# Side-chain swaps in a nanobody against 4a-hydroxytetrahydrobiopterin dehydratase

The target was 4a-hydroxytetrahydrobiopterin dehydratase from Paracoccus.

Target sequence: MILEPDDIARRLADRDGWSLSPDGKAITRRFDFKGFAKAVEMANLAGWLGNKRGHHPDVAFGWGYCQVSFTTHDAGGLTDADFAAAAHLDALLS

Starting nanobody, numbered sequentially along the chain: QVQLVESGGGLVQPRGSLRLSCAASGFTSSIIVVSWYRQAPGKEREMVSTIFLGLGVKNYSDSVKGRFTISRDNAKNTVYLHMNSLKPEDTAVYYCNAYAGGEDPWGQGTQVTVSS

The two are predicted to dock like this:
Amino acid sequence: MILEPDDIARRLADRDGWSLSPDGKAITRRFDFKGFAKAVEMANLAGWLGNKRGHHPDVAFGWGYCQVSFTTHDAGGLTDADFAAAAHLDALLS
Amino acid sequence: QVQLVESGGGLVQPRGSLRLSCAASGFTSSIIVVSWYRQAPGKEREMVSTIFLGLGVKNYSDSVKGRFTISRDNAKNTVYLHMNSLKPEDTAVYYCNAYAGGEDPWGQGTQVTVSS
Repeated sequence: MILEPDDIARRLADRDGWSLSPDGKAITRRFDFKGFAKAVEMANLAGWLGNKRGHHPDVAFGWGYCQVSFTTHDAGGLTDADFAAAAHLDALLS
Repeated sequence: QVQLVESGGGLVQPRGSLRLSCAASGFTSSIIVVSWYRQAPGKEREMVSTIFLGLGVKNYSDSVKGRFTISRDNAKNTVYLHMNSLKPEDTAVYYCNAYAGGEDPWGQGTQVTVSS
């Protein structure tokens, strides 16, 4: 069930570090690291989370960064599952 | 592949301590995450603690936070669960689980019993 724009804005206001993608269909968090190795390990953590939840992120990483994005591809936008996954990722890191 | 063996369980008094071990063998370099779970009689298996080996990130369930500590010994391919201030509610079979990028092996479990 695709979330309404007002609901998305409200949920994002309560979730530090996450931002809306330019097309409004994904939420994204960027992590910064020294070097490449930690970025790869962040990507591995995101993958584990995706498997645990059955709701996989899109992950981009390179030297010094890893960017984790959630969207619900079958719905064509953001759903409760995306925010639940973001919350779970934040809880793992807290 | 990867095999896991838990050890260190037993009978302990309330407010006592135990250290569980999860010894890994086989293709251990593939292990990304090690988790401890527990299952009490008549209850669902629940996550207790997780360690992400590459980042060193550790996570604990609310029920054990502040009492349990997860750690690793790289030289021995072993992850430990240090359990302090044990309560009768901690009585369960404790299992370790490894995430290795395509396999999620489980150990056979080790019984922890905290006497009332």

All structures and binding outcomes were computed, and none was tested by experiment.

## Val57Ile and Glu103Gly

In the model, Val57Ile and Glu103Gly together appeared to improve binding. In the binder's CDR2, Val57 had grazed the target's Leu92 and Leu93, and the larger isoleucine also brushed Leu45. Position 103, in CDR3, had no lasting target contact as either residue. Extra reach into a leucine patch was a plausible benefit, but neither swap was tried alone. This design became the template, the best so far and the basis for further swaps.

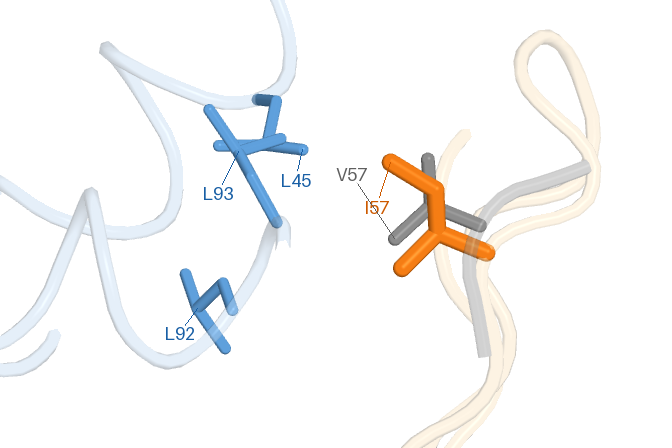
Val57Ile, with the old side chain in gray, the new one in orange and the target's Leu45, Leu92 and Leu93 in blue. Each close-up shows one of several predicted models, with close polar atoms joined by dashes; the text follows the consensus of the predictions, so the two can differ.

## Tyr99Leu

Relative to the template, Tyr99Leu was predicted to bind far worse. Tyr99, in CDR3, had rested against the target's Trp48 and hydrogen-bonded to Asn51, whereas the leucine variant could not be placed reliably on the target. Leucine has neither a flat ring nor a hydroxyl, and either loss may have mattered. Tyrosine was retained.

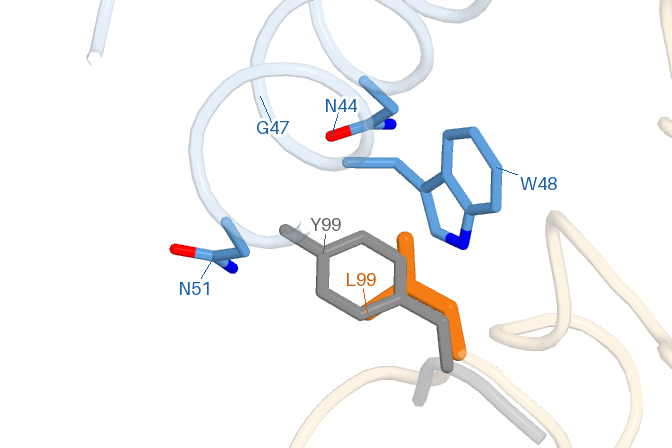
Tyr99Leu near the target's Asn44, Gly47, Trp48 and Asn51.

## Ser35Asn

Ser35Asn lowered the predicted binding and was discarded. At this CDR1 position, serine and asparagine both made only marginal contact with the target's Trp48, so the contacts did not explain the decline. The larger amide may have been awkward to accommodate beside the indole ring.

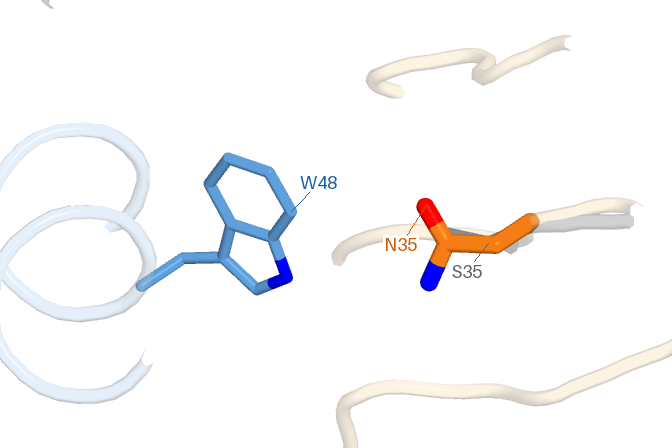
Ser35Asn beside the target's Trp48.

## Val33Thr

Given Val33Thr, the design was expected to fall far short of the template in binding. Val33, in CDR1, had lain against the target's Trp48, and with threonine no dependable complex emerged. The two residues are nearly the same shape, but threonine has a hydroxyl in place of a methyl. The likely cost was burying a polar group against an aromatic surface, and valine stayed.

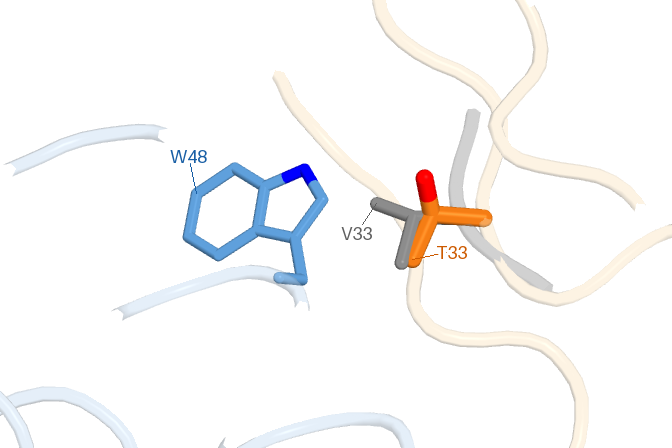
Val33Thr beside the target's Trp48.

## Leu55Gln

The Leu55Gln design ranked far below the template for predicted binding. Leu55, in CDR2, had nestled against the target's Glu41, Met42 and Leu45, while glutamine left the binding position uncertain. Methionine, leucine and the aliphatic stem of glutamate offer a largely nonpolar surface, which probably suited leucine better than an amide. The swap was rejected.

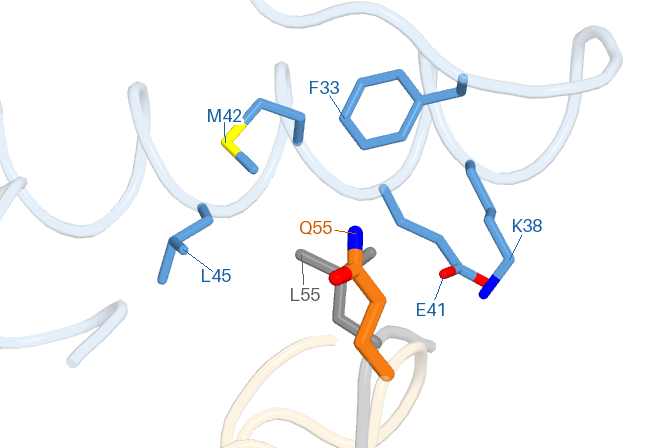
Leu55Gln with the target's Phe33, Lys38, Glu41, Met42 and Leu45.

## Ile32Leu

In the model, Ile32Leu left binding essentially unchanged. Both isomers sat against the target's Asn44 from CDR1, suggesting that this contact was insensitive to where the side chain branched. The template kept isoleucine.

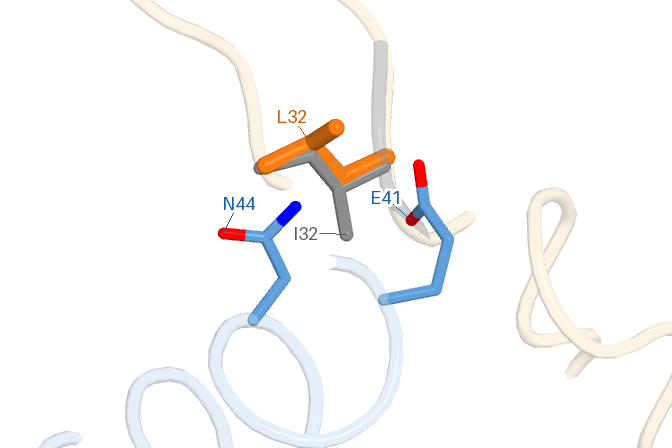
Ile32Leu near the target's Glu41 and Asn44.

## Thr50Ile

Thr50Ile was predicted to bind about as well as the template. Threonine and isoleucine at this CDR2 position both leaned on the target's Trp48. Removing a hydroxyl brought no evident gain here, so the positions around the tryptophan apparently differed in their tolerance of polarity. Threonine remained.

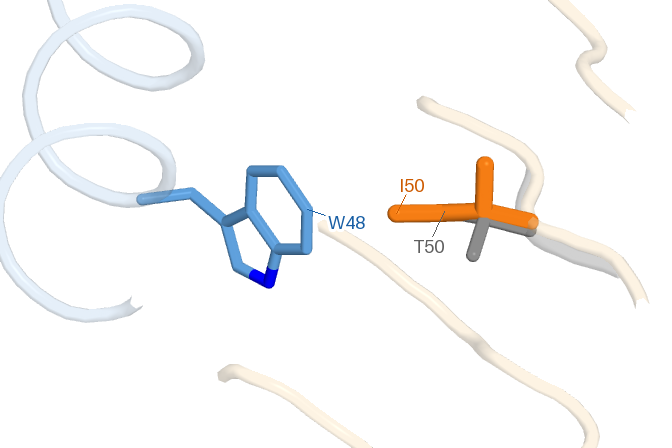
Thr50Ile beside the target's Trp48.

## Ile32Ala

Ile32Ala improved the predicted binding. Alanine preserved the CDR1 contact with the target's Asn44, and the binder's Tyr99 now reached Asn44 as well. Since leucine had changed little, size seemed more important than branching: a lone methyl may have left room for the tyrosine to settle against the target helix. This design became the template.

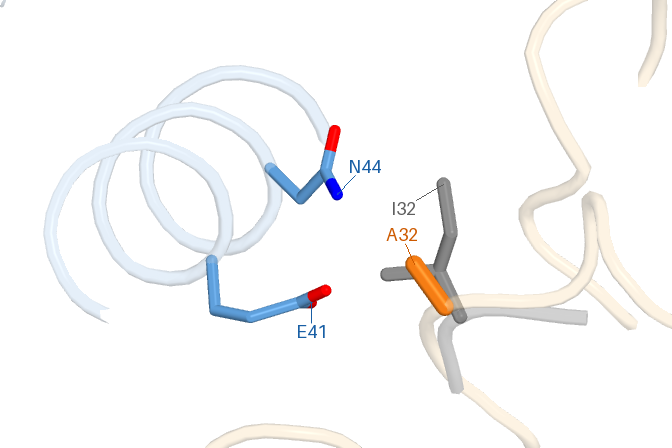
Ile32Ala near the target's Glu41 and Asn44.

## Gly101Leu

With Gly101Leu, the design was expected to bind about as well as the template. Neither residue at this CDR3 position made persistent contact with the target, so the added hydrophobic surface apparently had nothing to cover. The swap was not carried forward.

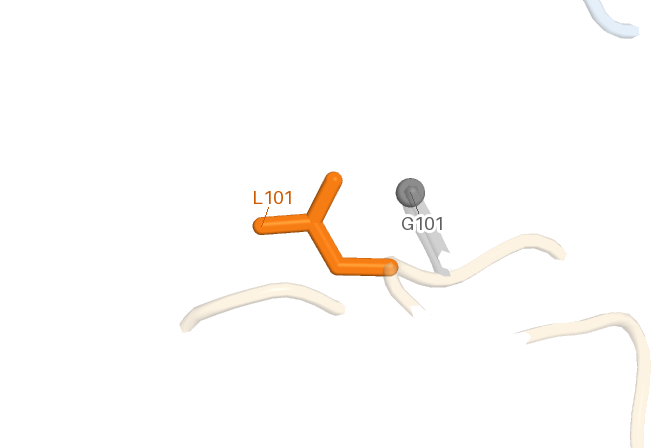
Gly101Leu, with no target residue close enough to be drawn.

## Phe52Leu and Asp104Thr

The design combining Phe52Leu and Asp104Thr ranked far below the template for predicted binding, and its placement on the target was unreliable. Phe52, in CDR2, had spanned the target's Leu45, Trp48 and Leu92, whereas Asp104, in CDR3, had only skimmed Asn51. Losing the broad aromatic ring was the likelier cause, although the pairing prevented a firm attribution. Neither swap was kept.

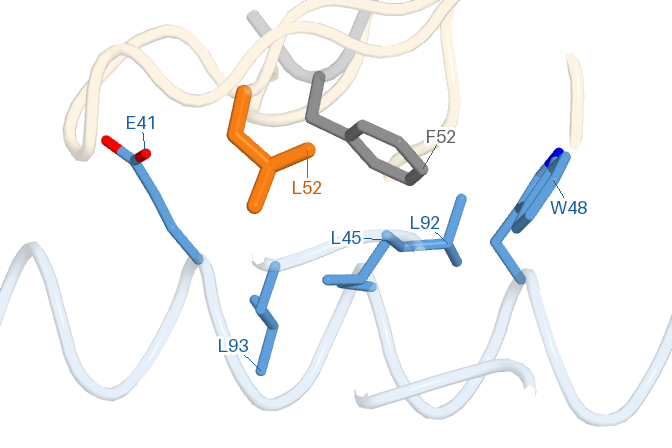
Phe52Leu among the target's Glu41, Leu45, Trp48, Leu92 and Leu93.

## Gly54Leu and Asp104Tyr

In the model, Gly54Leu with Asp104Tyr appeared to weaken binding severely. The backbone of Gly54, in CDR2, had hydrogen-bonded to the target's Lys38, and Asp104 had lightly touched Asn51. The variant yielded no trustworthy complex. Leucine might have crowded the loop or disfavored a backbone shape accessible to glycine, but the bulky tyrosine could also have contributed. Both swaps were dropped.

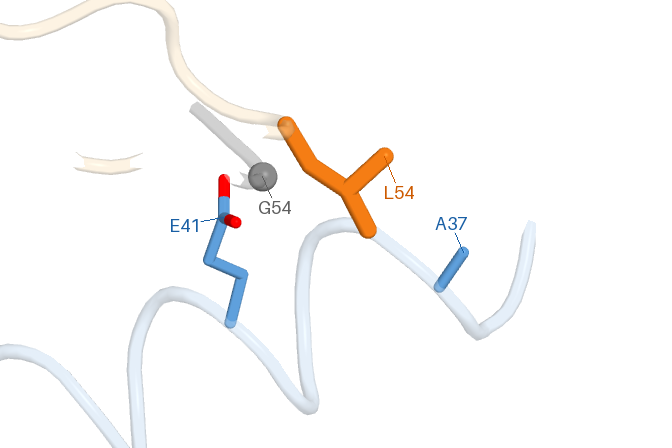
Gly54Leu near the target's Ala37 and Glu41.

## Leu55Gly

Relative to the template, Leu55Gly was predicted to bind far worse. Glycine removed the side chain that had covered the target's Glu41, Met42 and Leu45, and no convincing arrangement of the two proteins was found. Together with the glutamine result, this suggested that the position needed both bulk and nonpolar character. Leucine was retained.

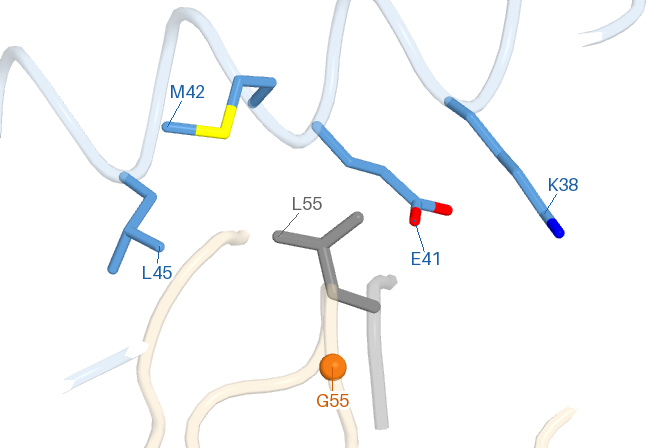
Leu55Gly with the target's Lys38, Glu41, Met42 and Leu45.

## Asp104Glu

Asp104Glu strengthened the predicted binding. Aspartate had only grazed the target's Asn51, whereas glutamate lay against it and formed a hydrogen bond. The charge was unchanged, so the extra methylene probably mattered by bringing the carboxylate within reach of the asparagine amide. This design became the template.

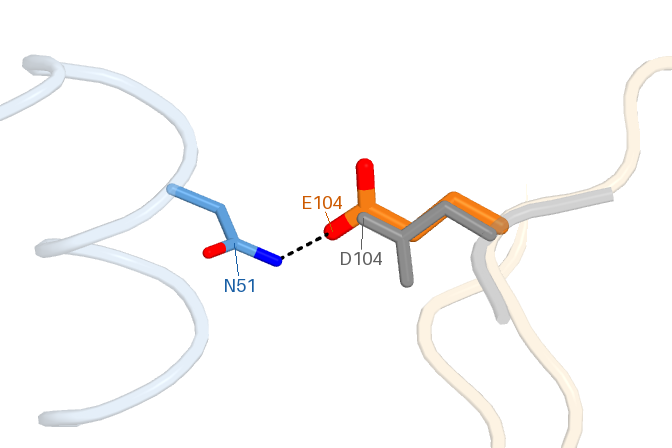
Asp104Glu beside the target's Asn51.

## Phe52Pro and Ile57Val

Given Phe52Pro and Ile57Val, the design was expected to fall far short of the template in binding. Of the phenylalanine's partners on the target, proline kept Leu45 but lost Trp48 and Leu92. Where Ile57 had brushed Leu45, Leu92 and Leu93, valine pressed against Leu92 and formed a hydrogen bond with it, backbone to backbone.

Contacts shifted elsewhere in CDR2. The binder's Leu55 left the target's Leu45, met Phe33 and Lys38, and hydrogen-bonded through its backbone to Glu41. The binder's Gly54 lost its bond to Lys38, and its Asn59 no longer rested against Leu92. The new contacts evidently did not compensate. Since the starting design had tolerated valine at 57, proline was the stronger suspect, though it was not tried alone. The template was unchanged.

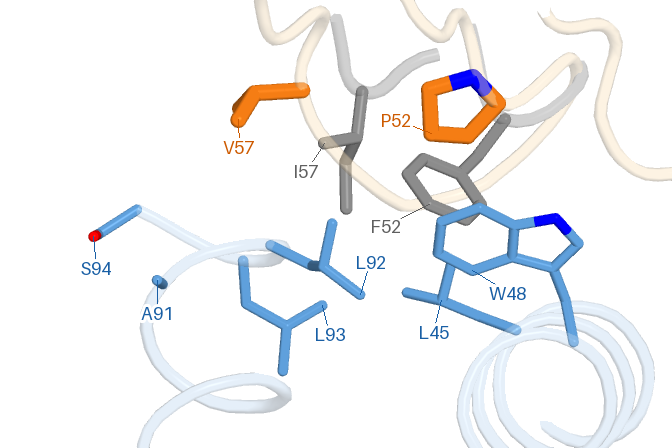
Ile57Val and Phe52Pro with the target's Leu45, Trp48, Ala91, Leu92, Leu93 and Ser94.

## Ile57Pro and Tyr99Leu

The design carrying Ile57Pro and Tyr99Leu ranked far below the template for predicted binding, with no well-defined position on the target. In this template Tyr99 lay across the target's Asn44, Gly47 and Trp48, while Ile57 touched the leucine patch only lightly. Tyr99Leu alone had already caused a large predicted loss and could have accounted for this one, leaving the effect of proline unknown. Both swaps were discarded.

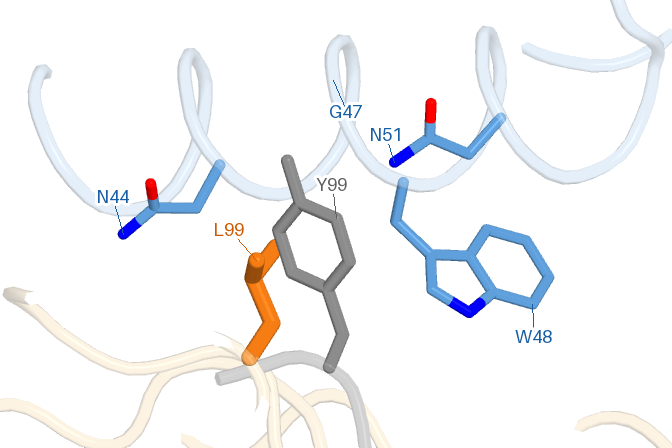
Tyr99Leu near the target's Asn44, Gly47, Trp48 and Asn51.

## Gly54Ser

In the model, Gly54Ser left the binder far worse at binding. Serine touched the target's Glu41, but the backbone hydrogen bond that glycine had made to Lys38 was gone. This isolated swap suggested that even a small side chain disturbed the local fit of CDR2, consistent with the earlier design containing Gly54Leu. Glycine was kept.

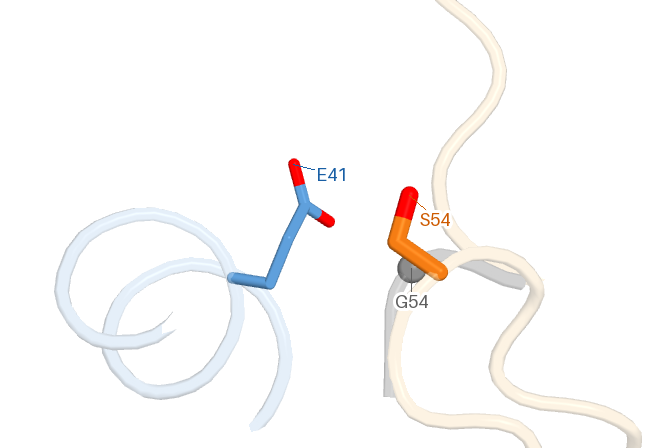
Gly54Ser beside the target's Glu41.

## The resulting design and the preferences of the target

The best design carried Ile32Ala, Val57Ile, Glu103Gly and Asp104Glu. It was predicted to bind far better than the starting nanobody, and its interface was modelled with confidence.

Final sequence: QVQLVESGGGLVQPRGSLRLSCAASGFTSSIAVVSWYRQAPGKEREMVSTIFLGLGIKNYSDSVKGRFTISRDNAKNTVYLHMNSLKPEDTAVYYCNAYAGGGEPWGQGTQVTVSS

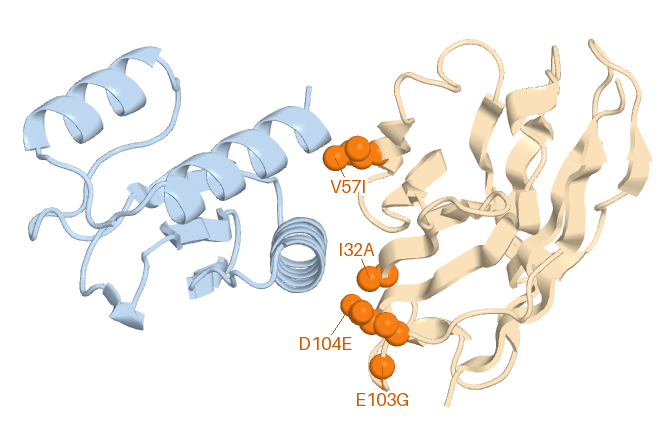
The whole final complex, with the target in pale blue, the binder in pale orange and the side chains that differ from the start as orange spheres.

The predictions favored nonpolar and aromatic coverage of a helical surface centered on the target's Trp48, Leu45 and Leu92. On the binder, this meant valine at 33 against Trp48, tyrosine at 99 across Asn44, Gly47 and Trp48, and leucine at 55 against Glu41, Met42 and Leu45. Phenylalanine at 52 bridged Leu45, Trp48 and Leu92 and also appeared important, although it was only replaced in paired swaps. Position 50 accepted threonine or isoleucine.

Around this core, the predictions favored a close match of side-chain size: alanine at 32 beside the target's Asn44, glycine at 54 for the backbone bond to Lys38, and glutamate at 104 to reach Asn51. Isoleucine at 57 and glycine at 103 were supported only as a pair. Other contacts were present but never varied. The binder's framework Tyr37 hydrogen-bonded to the target's Lys52, its Met47 lay against Trp48 and Lys52, and its Asn59 rested on Leu92 and bonded to that residue's backbone.

The predictions argued against polar replacements at binder positions 33 and 55, removing the side chain at 55, adding one at 54, enlarging Ser35 to asparagine, and giving up the aromatic ring at 99 or, less certainly, at 52. Hydrophobic bulk at 101, away from the target, offered no predicted benefit.